Interviewer: The target is a rhodanese domain-containing protein, or possibly one domain of it: MIRAGLAALMLMAGPVAAQGVAEPEGYRGEPYRAPVPETLAGAVVVDAMAAHVLWQGGEVAFVDVLPRAPKPANLPAGTIWREKPRLSIPGAVWLPNTGYERIAPETEAYLRDGLAEVTGGDPGHPVLFFCLEDCWMSWNAAKRALEMGYTEVYWFPDGTDGWDFEDYPLEKVEARAGEPGT

The starting binder is a nanobody, numbered sequentially along its chain: QVQLQESGGGLVQAGGSLRLSCTTSGLTLNTYSLSWFRQAPGEEREFVGAIRLKTGKTDYADSVKGRFTISRDNAKNTFYLQMNSLKTEDTAVYYCAAKDPPRGGSWRRYVYWGQGTQVTVSS

Structure prediction before any mutation:
């Protein structure tokens, strides 16, 4: 006979505020799809409605940092593999793979060049980073921008998932030219 | 009061299948998603997959894509995680979580967790 009472002491008896993830001192490594912090020191954190207001204003550069989907490892020889289209916030610039914990110098240059282009080389120009819900890529990329000297950085943690939930428009985006390995 | 209870965990051989259930109560019309997470001993909790309650759209972590499927049965207030082609690396405690959208100028999302169910995949 199982003693039902022993497991009852393991109950988390109420709702837990699960969004209390601490900011790491550096950049986040694996797993990247995981609960994210409530904060990014030096950035303004926004929800979908606030991001939409910024988007309507037309002044903020929206930067999508969703990484490339990995090619499946077990595809038969001769299989044509097609990446799923990236549906993103209209007018966003997509800089894939720039939100990893460690990035190669050419990927850092890709991020740096992409940011310079969308900001006109002005580190005071507002910039907003996003990817998906529960996705650390945007936190890392936004932190990188702060370290590069950008002074008006927004982080949108829910990304296109939060945007789509509000029925805001999405459109297909292609990665900005100059992506390493292309 | 949002309440979530996972069930259906257990021991299964590699290559096998298992279906987890998340029985829910108190979900609102504005509940954003029902998500599955997992945590192995000594590891951080990681995302497995989610279903967007408004649209039914699903999303999966790359490590489980093509092997795991999320579904729901509204009549039973239950969400399922169908796990196929199980690997020893899938051994973990599996949690379901319900998320509300952020509100009031705060990004903070209210997240409700179940207590978890153990899945053990033996070779």
């Amino acid at each position: 006979m199982i003693r039902a009472g022993l497991a009852a002491l393991m109950l988390m008896a109420g709702p837990v505020a699960a969004q209390g993830v601490a900011e790491p001192e550096g950049y986040r490594g694996e797993p990247y799809r995981a609960p994210v912090p409530e904060t990014l020191a030096g950035a303004v954190v926004v929800d979908a409605m606030a991001a939409h207001v910024l988007w309507q204003g037309g002044e903020v550069a929206f930067v999508d940092v969703l990484p490339r989907a990995p090619k499946p490892a077990n595809l038969p020889a001769g299989t044509i593999w097609r990446e799923k289209p990236r549906l993103s916030i209209p007018g966003a610039v997509w800089l894939p793979n720039t939100g990893y914990e460690r990035i190669a110098p050419e990927t850092e240059a890709y991020l740096r060049d992409g940011l310079a282009e969308v900001t006109g080389g002005d580190p005071g120009h507002p910039v907003l980073f996003f990817c998906l819900e529960d996705c650390w890529m945007s936190w890392n990329a936004a932190k990188r921008a702060l370290e590069m000297g950008y002074t008006e950085v927004y982080w949108f943690p829910d990304g296109t998932d939060g945007w789509d939930f509000e029925d805001y428009p999405l459109e297909k985006v292609e990665a900005r030219a100059g992506e390493p390995g292309t | 009061q949002v309440q979530l209870q996972e069930s259906g965990g257990g021991l299964v051989q590699a290559g096998g299948s298992l279906r987890l259930s998340c029985t829910t109560s108190g979900l609102t019309l504005n509940t954003y998603s029902l998500s599955w997470f997992r945590q192995a001993p000594g590891e951080e909790r990681e995302f497995v997959g989610a279903i967007r309650l408004k649209t039914g759209k699903t999303d999966y972590a790359d490590s489980v894509k093509g092997r795991f499927t999320i579904s729901r049965d509204n009549a039973k207030n239950t969400f399922y995680l169908q796990m196929n082609s199980l690997k020893t690396e899938d051994t973990a405690v599996y949690y379901c979580a319900a998320k509300d959208p952020p509100r009031g100028g705060s990004w903070r999302r209210y997240v409700y967790w179940g207590q978890g169910t153990q899945v053990t995949v033996s070779s």

What is the site like?

Designer: It is largely acidic, including the target's E38, E133, D134, D158, D161 and D167, with nonpolar patches at P35, V45 and F165 and positive charges at R28 and R33. The nanobody meets it with its CDR loops and framework. All structures and binding outcomes here are computed predictions, not measurements.

Interviewer: The starting design is the template, meaning the best so far. What do D59E in CDR2 and P102N in CDR3 do?

Designer: They are predicted to impair binding, so the template stays. E59 keeps the salt bridge to the target's R33 but still sits near the like-charged D161. N102 gives up the proline's contact with the target's D47, and the binder repositions. Either mutation could be responsible.

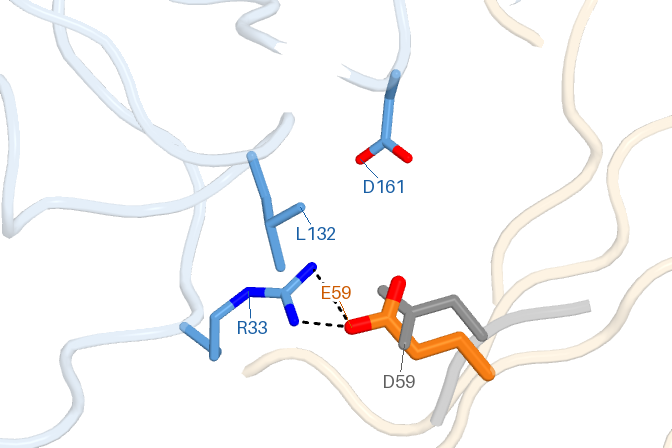
D59E near the target's R33, L132 and D161, with the old side chain gray, the new one orange and target residues blue. Here and below, any dashes link polar atoms that lie close in one sampled model; a bond that most other predictions lack is treated as absent in the text.

Interviewer: How about N30D in CDR1 with W107K in CDR3?

Designer: This candidate outperforms in silico and becomes the template. Residue 30 only grazes the target's F165 either way. W107 lay against the target's P37, E38, V45 and P157; K107 keeps just V45. However, the binder settles differently, its S106 hydrogen bonding to the target's E38 and its R108 to the V36 backbone. Lysine may suit the acidic surroundings, though neither mutation is tested alone.

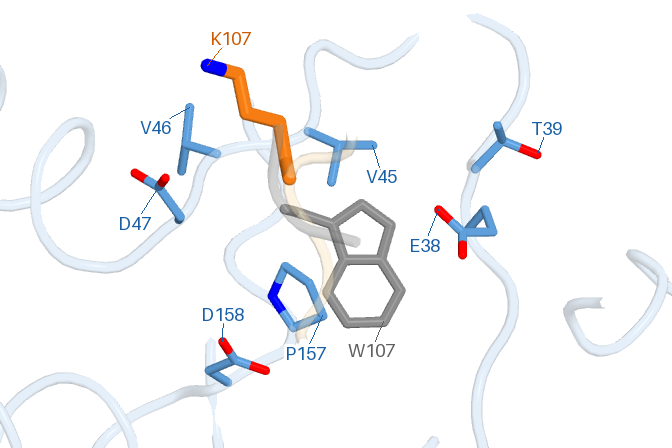
W107K with the target's E38, V45, D47 and P157.

Interviewer: And R52L in CDR2 with R108H in CDR3?

Designer: Predicted binding is reduced, and both are dropped. Leucine cannot make R52's salt bridges to the target's D161 and D164. H108 hydrogen bonds to the target's E38 but loses arginine's backbone bonds to V36 and P37. Either loss could matter.

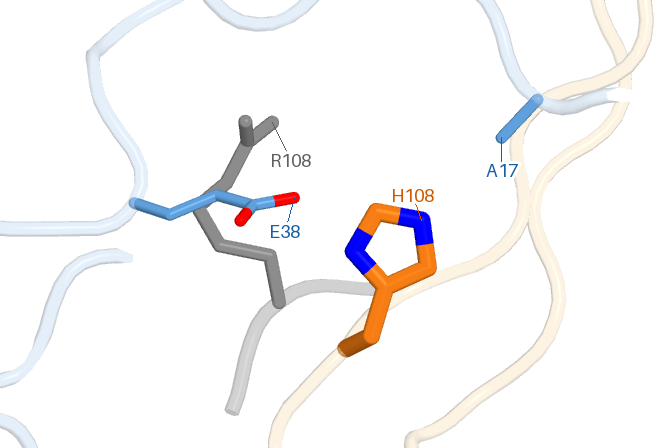
R108H by the target's A17 and E38, with the old binder overlaid on the new pose.

Interviewer: What happens with V111D in CDR3?

Designer: It underperforms in silico and is set aside. V111 has no lasting target contact, and aspartate only brushes the target's A18. Yet the binder moves, and its S106 and R108 lose hydrogen bonds, suggesting that valine supports the loop indirectly.

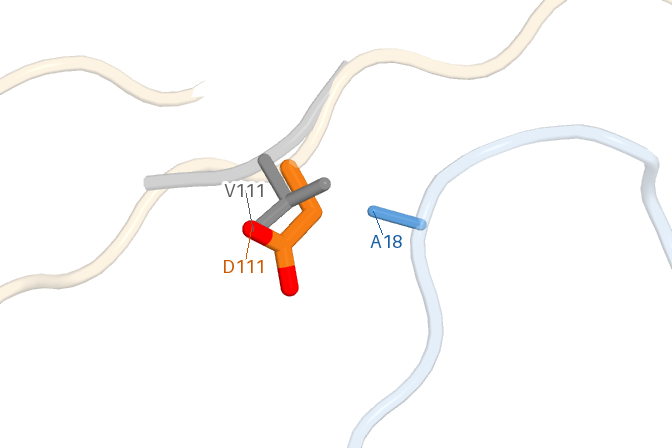
V111D beside the target's A18.

Interviewer: What about R108E?

Designer: It is predicted to be harmful, so arginine stays. R108 lies along the target's V36, P37, E38 and P157, donating hydrogen bonds to the backbone. Glutamate cannot donate them and puts a negative charge beside E38. Both effects probably contribute.

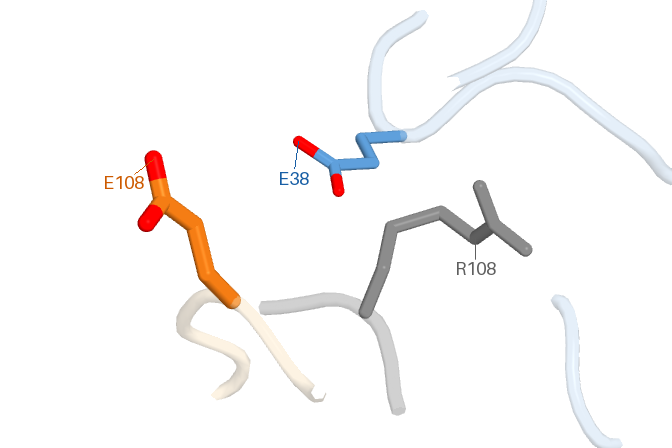
R108E near the target's E38, with the old binder overlaid on the new pose.

Interviewer: How does K57L in CDR2 fare with K107H?

Designer: The pair is predicted to impair binding and is discarded. L57 loses a faint contact with the target's D164, while H107 extends its contact from the target's V45 to V46 and D47. The binder's K54 also stops resting on F165. Removing positive charge near an acidic surface may outweigh the extra packing.

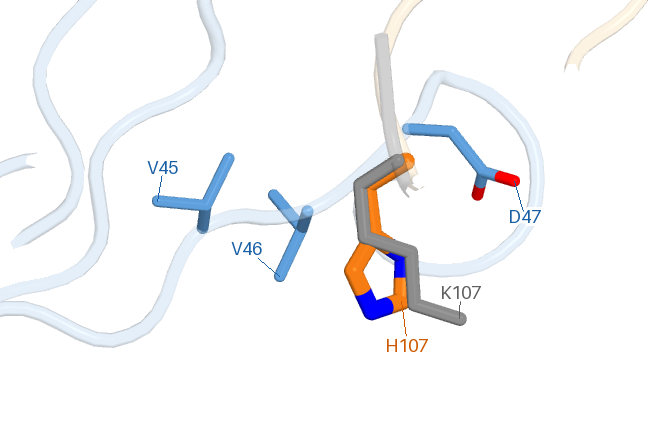
K107H with the target's V45, V46 and D47.

Interviewer: And K54Y, in CDR2?

Designer: Predicted binding is sharply reduced, so lysine stays. K54 rests against the target's F165, hydrogen bonds to its backbone and forms a salt bridge with D167. Tyrosine keeps only the packing, and the binder shifts. The lysine's charged tip looks like an important anchor.

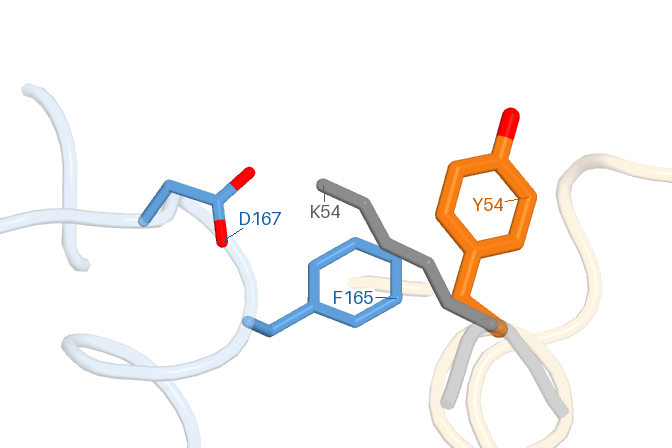
K54Y with the target's F165 and D167.

Interviewer: What comes of R109Y with Y110L, both in CDR3?

Designer: This candidate underperforms in silico, leaving the template in place. Y109 leans on the target's D158 where arginine made a salt bridge, and residue 110 trades a light touch on A17 for one on V16. The binder's S106 and R108 also lose hydrogen bonds, so the cost may lie in a disturbed loop.

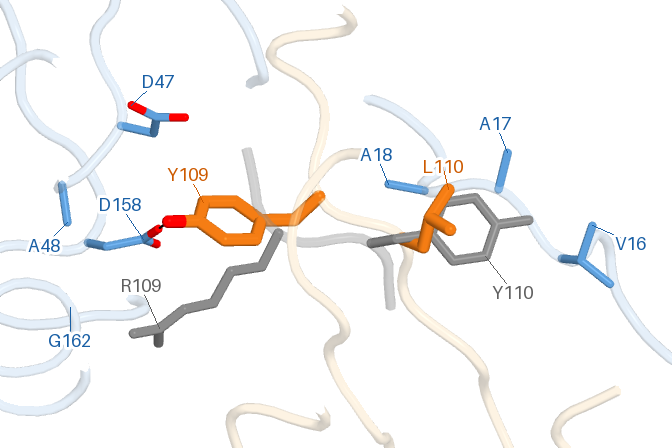
R109Y and Y110L near the target's V16, A17 and D158.

Interviewer: What about R52Q with S106D?

Designer: Predicted binding is essentially unchanged, and the template stays. Q52 loses the salt bridges to the target's D161 and D164, and D106 loses the hydrogen bond to E38. As the binder moves, its Y32 gains contact with the target's G162 and its E44 pairs with R28, which may compensate.

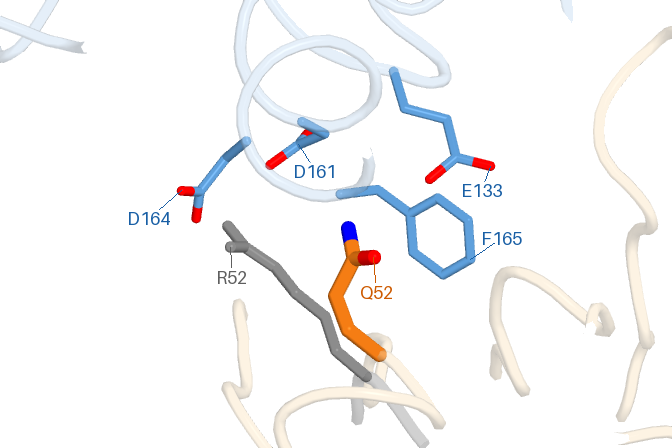
R52Q with the target's E133, D161, D164 and F165.

Interviewer: And K107N with R109N?

Designer: Together they are predicted to be harmful, and neither is kept. N107 only skims the target's V45 and nearby residues, while N109 loses the salt bridge to D158. The binder's R108 also loses backbone hydrogen bonds. Short, neutral side chains may hold this loop poorly.

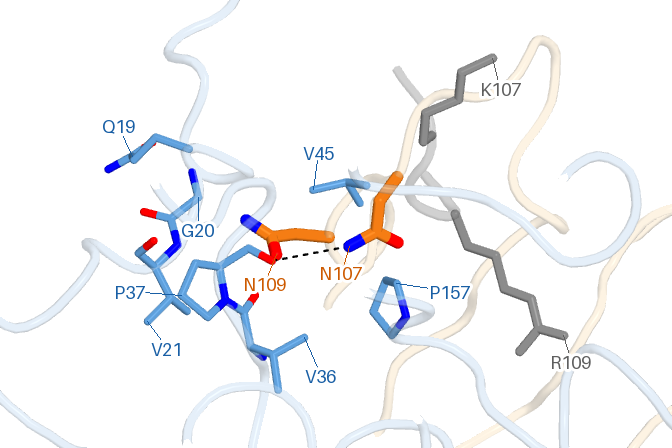
K107N and R109N near the target's V36, P37, V45 and P157.

Interviewer: What does R109H do alone?

Designer: It is predicted to be harmless but brings no clear gain, so the template keeps arginine. Histidine replaces the salt bridge to the target's D158 with a hydrogen bond. A full positive charge appears unnecessary here.

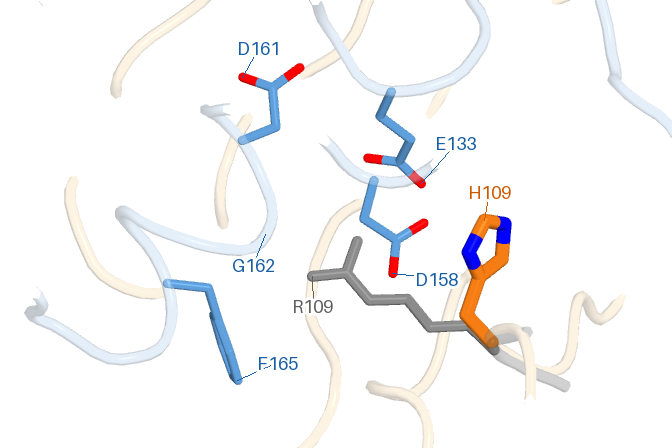
R109H with the target's E133, D158, D161 and F165.

Interviewer: How about V111A?

Designer: It is predicted to impair binding, and valine stays. Neither side chain holds a target contact, so direct interactions do not explain this. As with aspartate, the binder shifts and its S106 and R108 lose hydrogen bonds. Valine's branched, nonpolar bulk may help shape CDR3.

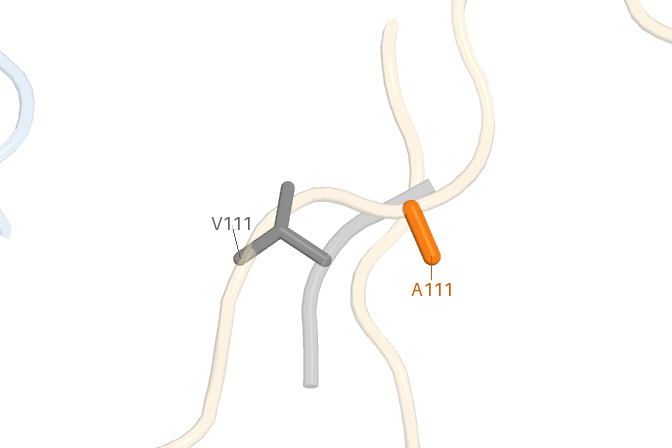
V111A, with no target residue close enough to draw.

Interviewer: What happens with R52K plus Y112I in CDR3?

Designer: Predicted binding is improved, and this becomes the template. K52 keeps the salt bridge to the target's D161 but not D164, and residue 112 has no lasting target contact either way. Elsewhere, the binder's R108 gains a salt bridge to the target's E38, and its E44 one to R28, while R109 loses its bridge to D158. The benefit may be indirect and cannot be assigned to either mutation.

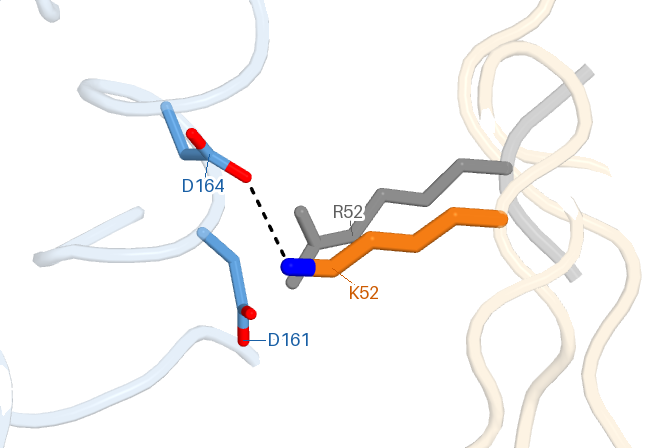
R52K with the target's D161 and D164.

Interviewer: And S106H with R109K?

Designer: The candidate underperforms in silico and is dropped. H106 loses serine's hydrogen bond to the target's E38. K109 forms a salt bridge with D158, replacing arginine's backbone hydrogen bond there and its contact with F165. The binder's K107 also leaves V45 and V46. The new bridge apparently does not offset these losses.

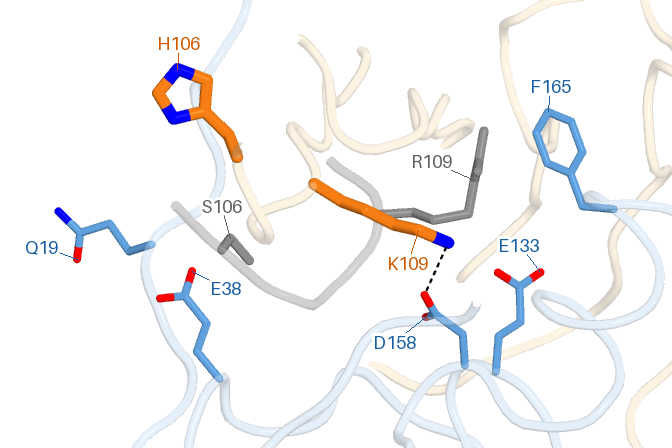
R109K and S106H near the target's E38, E133, D158 and F165.

Interviewer: What about D59G?

Designer: It is predicted to be harmful, so aspartate stays. Glycine loses the salt bridge to the target's R33 and may loosen the backbone. The earlier glutamate candidate kept that bridge and still fell behind, so side-chain length could matter too, although its accompanying mutation clouds the comparison.

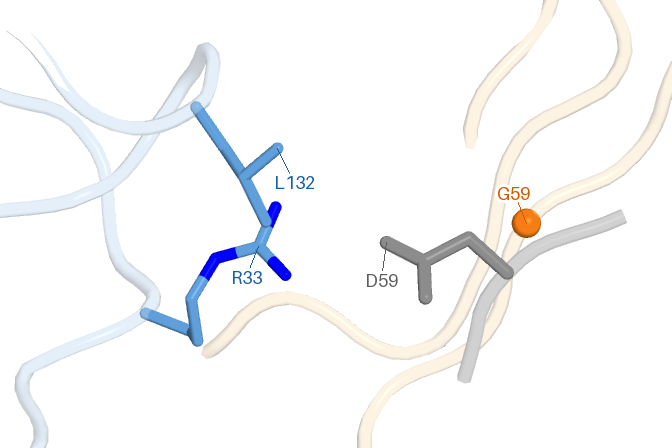
D59G with the target's R33 and L132.

Interviewer: How does Y32M in CDR1 fare?

Designer: It is predicted to improve binding and becomes the template. Tyrosine hydrogen bonded to the target's D161 and lay against F165. Methionine gives up those hydrogen bonds and nestles against E133 and F165. The binder adjusts, its K52 gaining a salt bridge to the target's E133 and its F37 reaching A34. A flexible, nonpolar side chain may let these neighbors fit better.

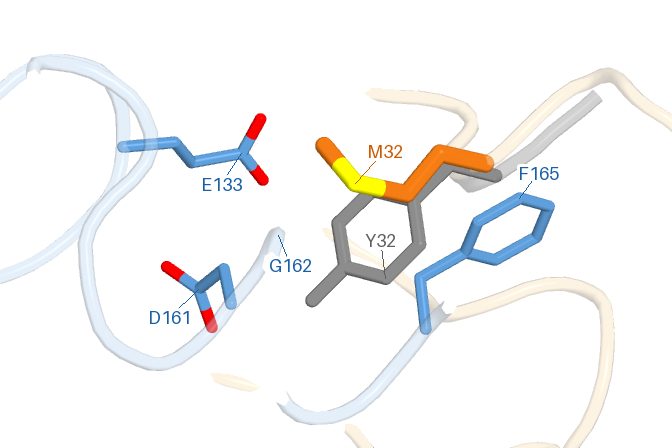
Y32M with the target's E133, D161, G162 and F165.

Interviewer: Which design is best overall?

Designer: The one carrying N30D, Y32M, R52K, W107K and Y112I. It far outperforms the start in silico, with a confidently predicted interface: QVQLQESGGGLVQAGGSLRLSCTTSGLTLDTMSLSWFRQAPGEEREFVGAIKLKTGKTDYADSVKGRFTISRDNAKNTFYLQMNSLKTEDTAVYYCAAKDPPRGGSKRRYVIWGQGTQVTVSS

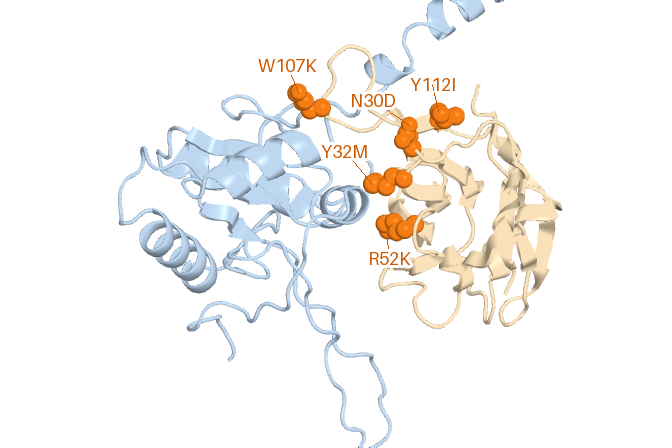
The final complex, with the target pale blue, the binder pale orange and side chains that differ from the start as orange spheres.

Interviewer: So what does this target want from a binder?

Designer: The predictions favor long, positive side chains placed against its acidic groups. The clearest cases are the binder's K54, at the target's F165 and D167, and R108, along V36 to E38. K52, K99 and K107 fit that pattern, though their individual contributions are not isolated. The target's R33 calls for an acid, supplied by D59.

Nonpolar contact is favored too, with the binder's M32 against F165, and framework residues F37 and F47 along the target's R33 to P35. Within CDR3, V111 seems to support the loop, while position 109 tolerates histidine as well as arginine.

The predictions argue against tyrosine at 54, an acid at 108, glycine at 59, and alanine or aspartate at 111. They also caution against judging a mutation by its own contacts alone, since the rest of the interface often rearranges with it.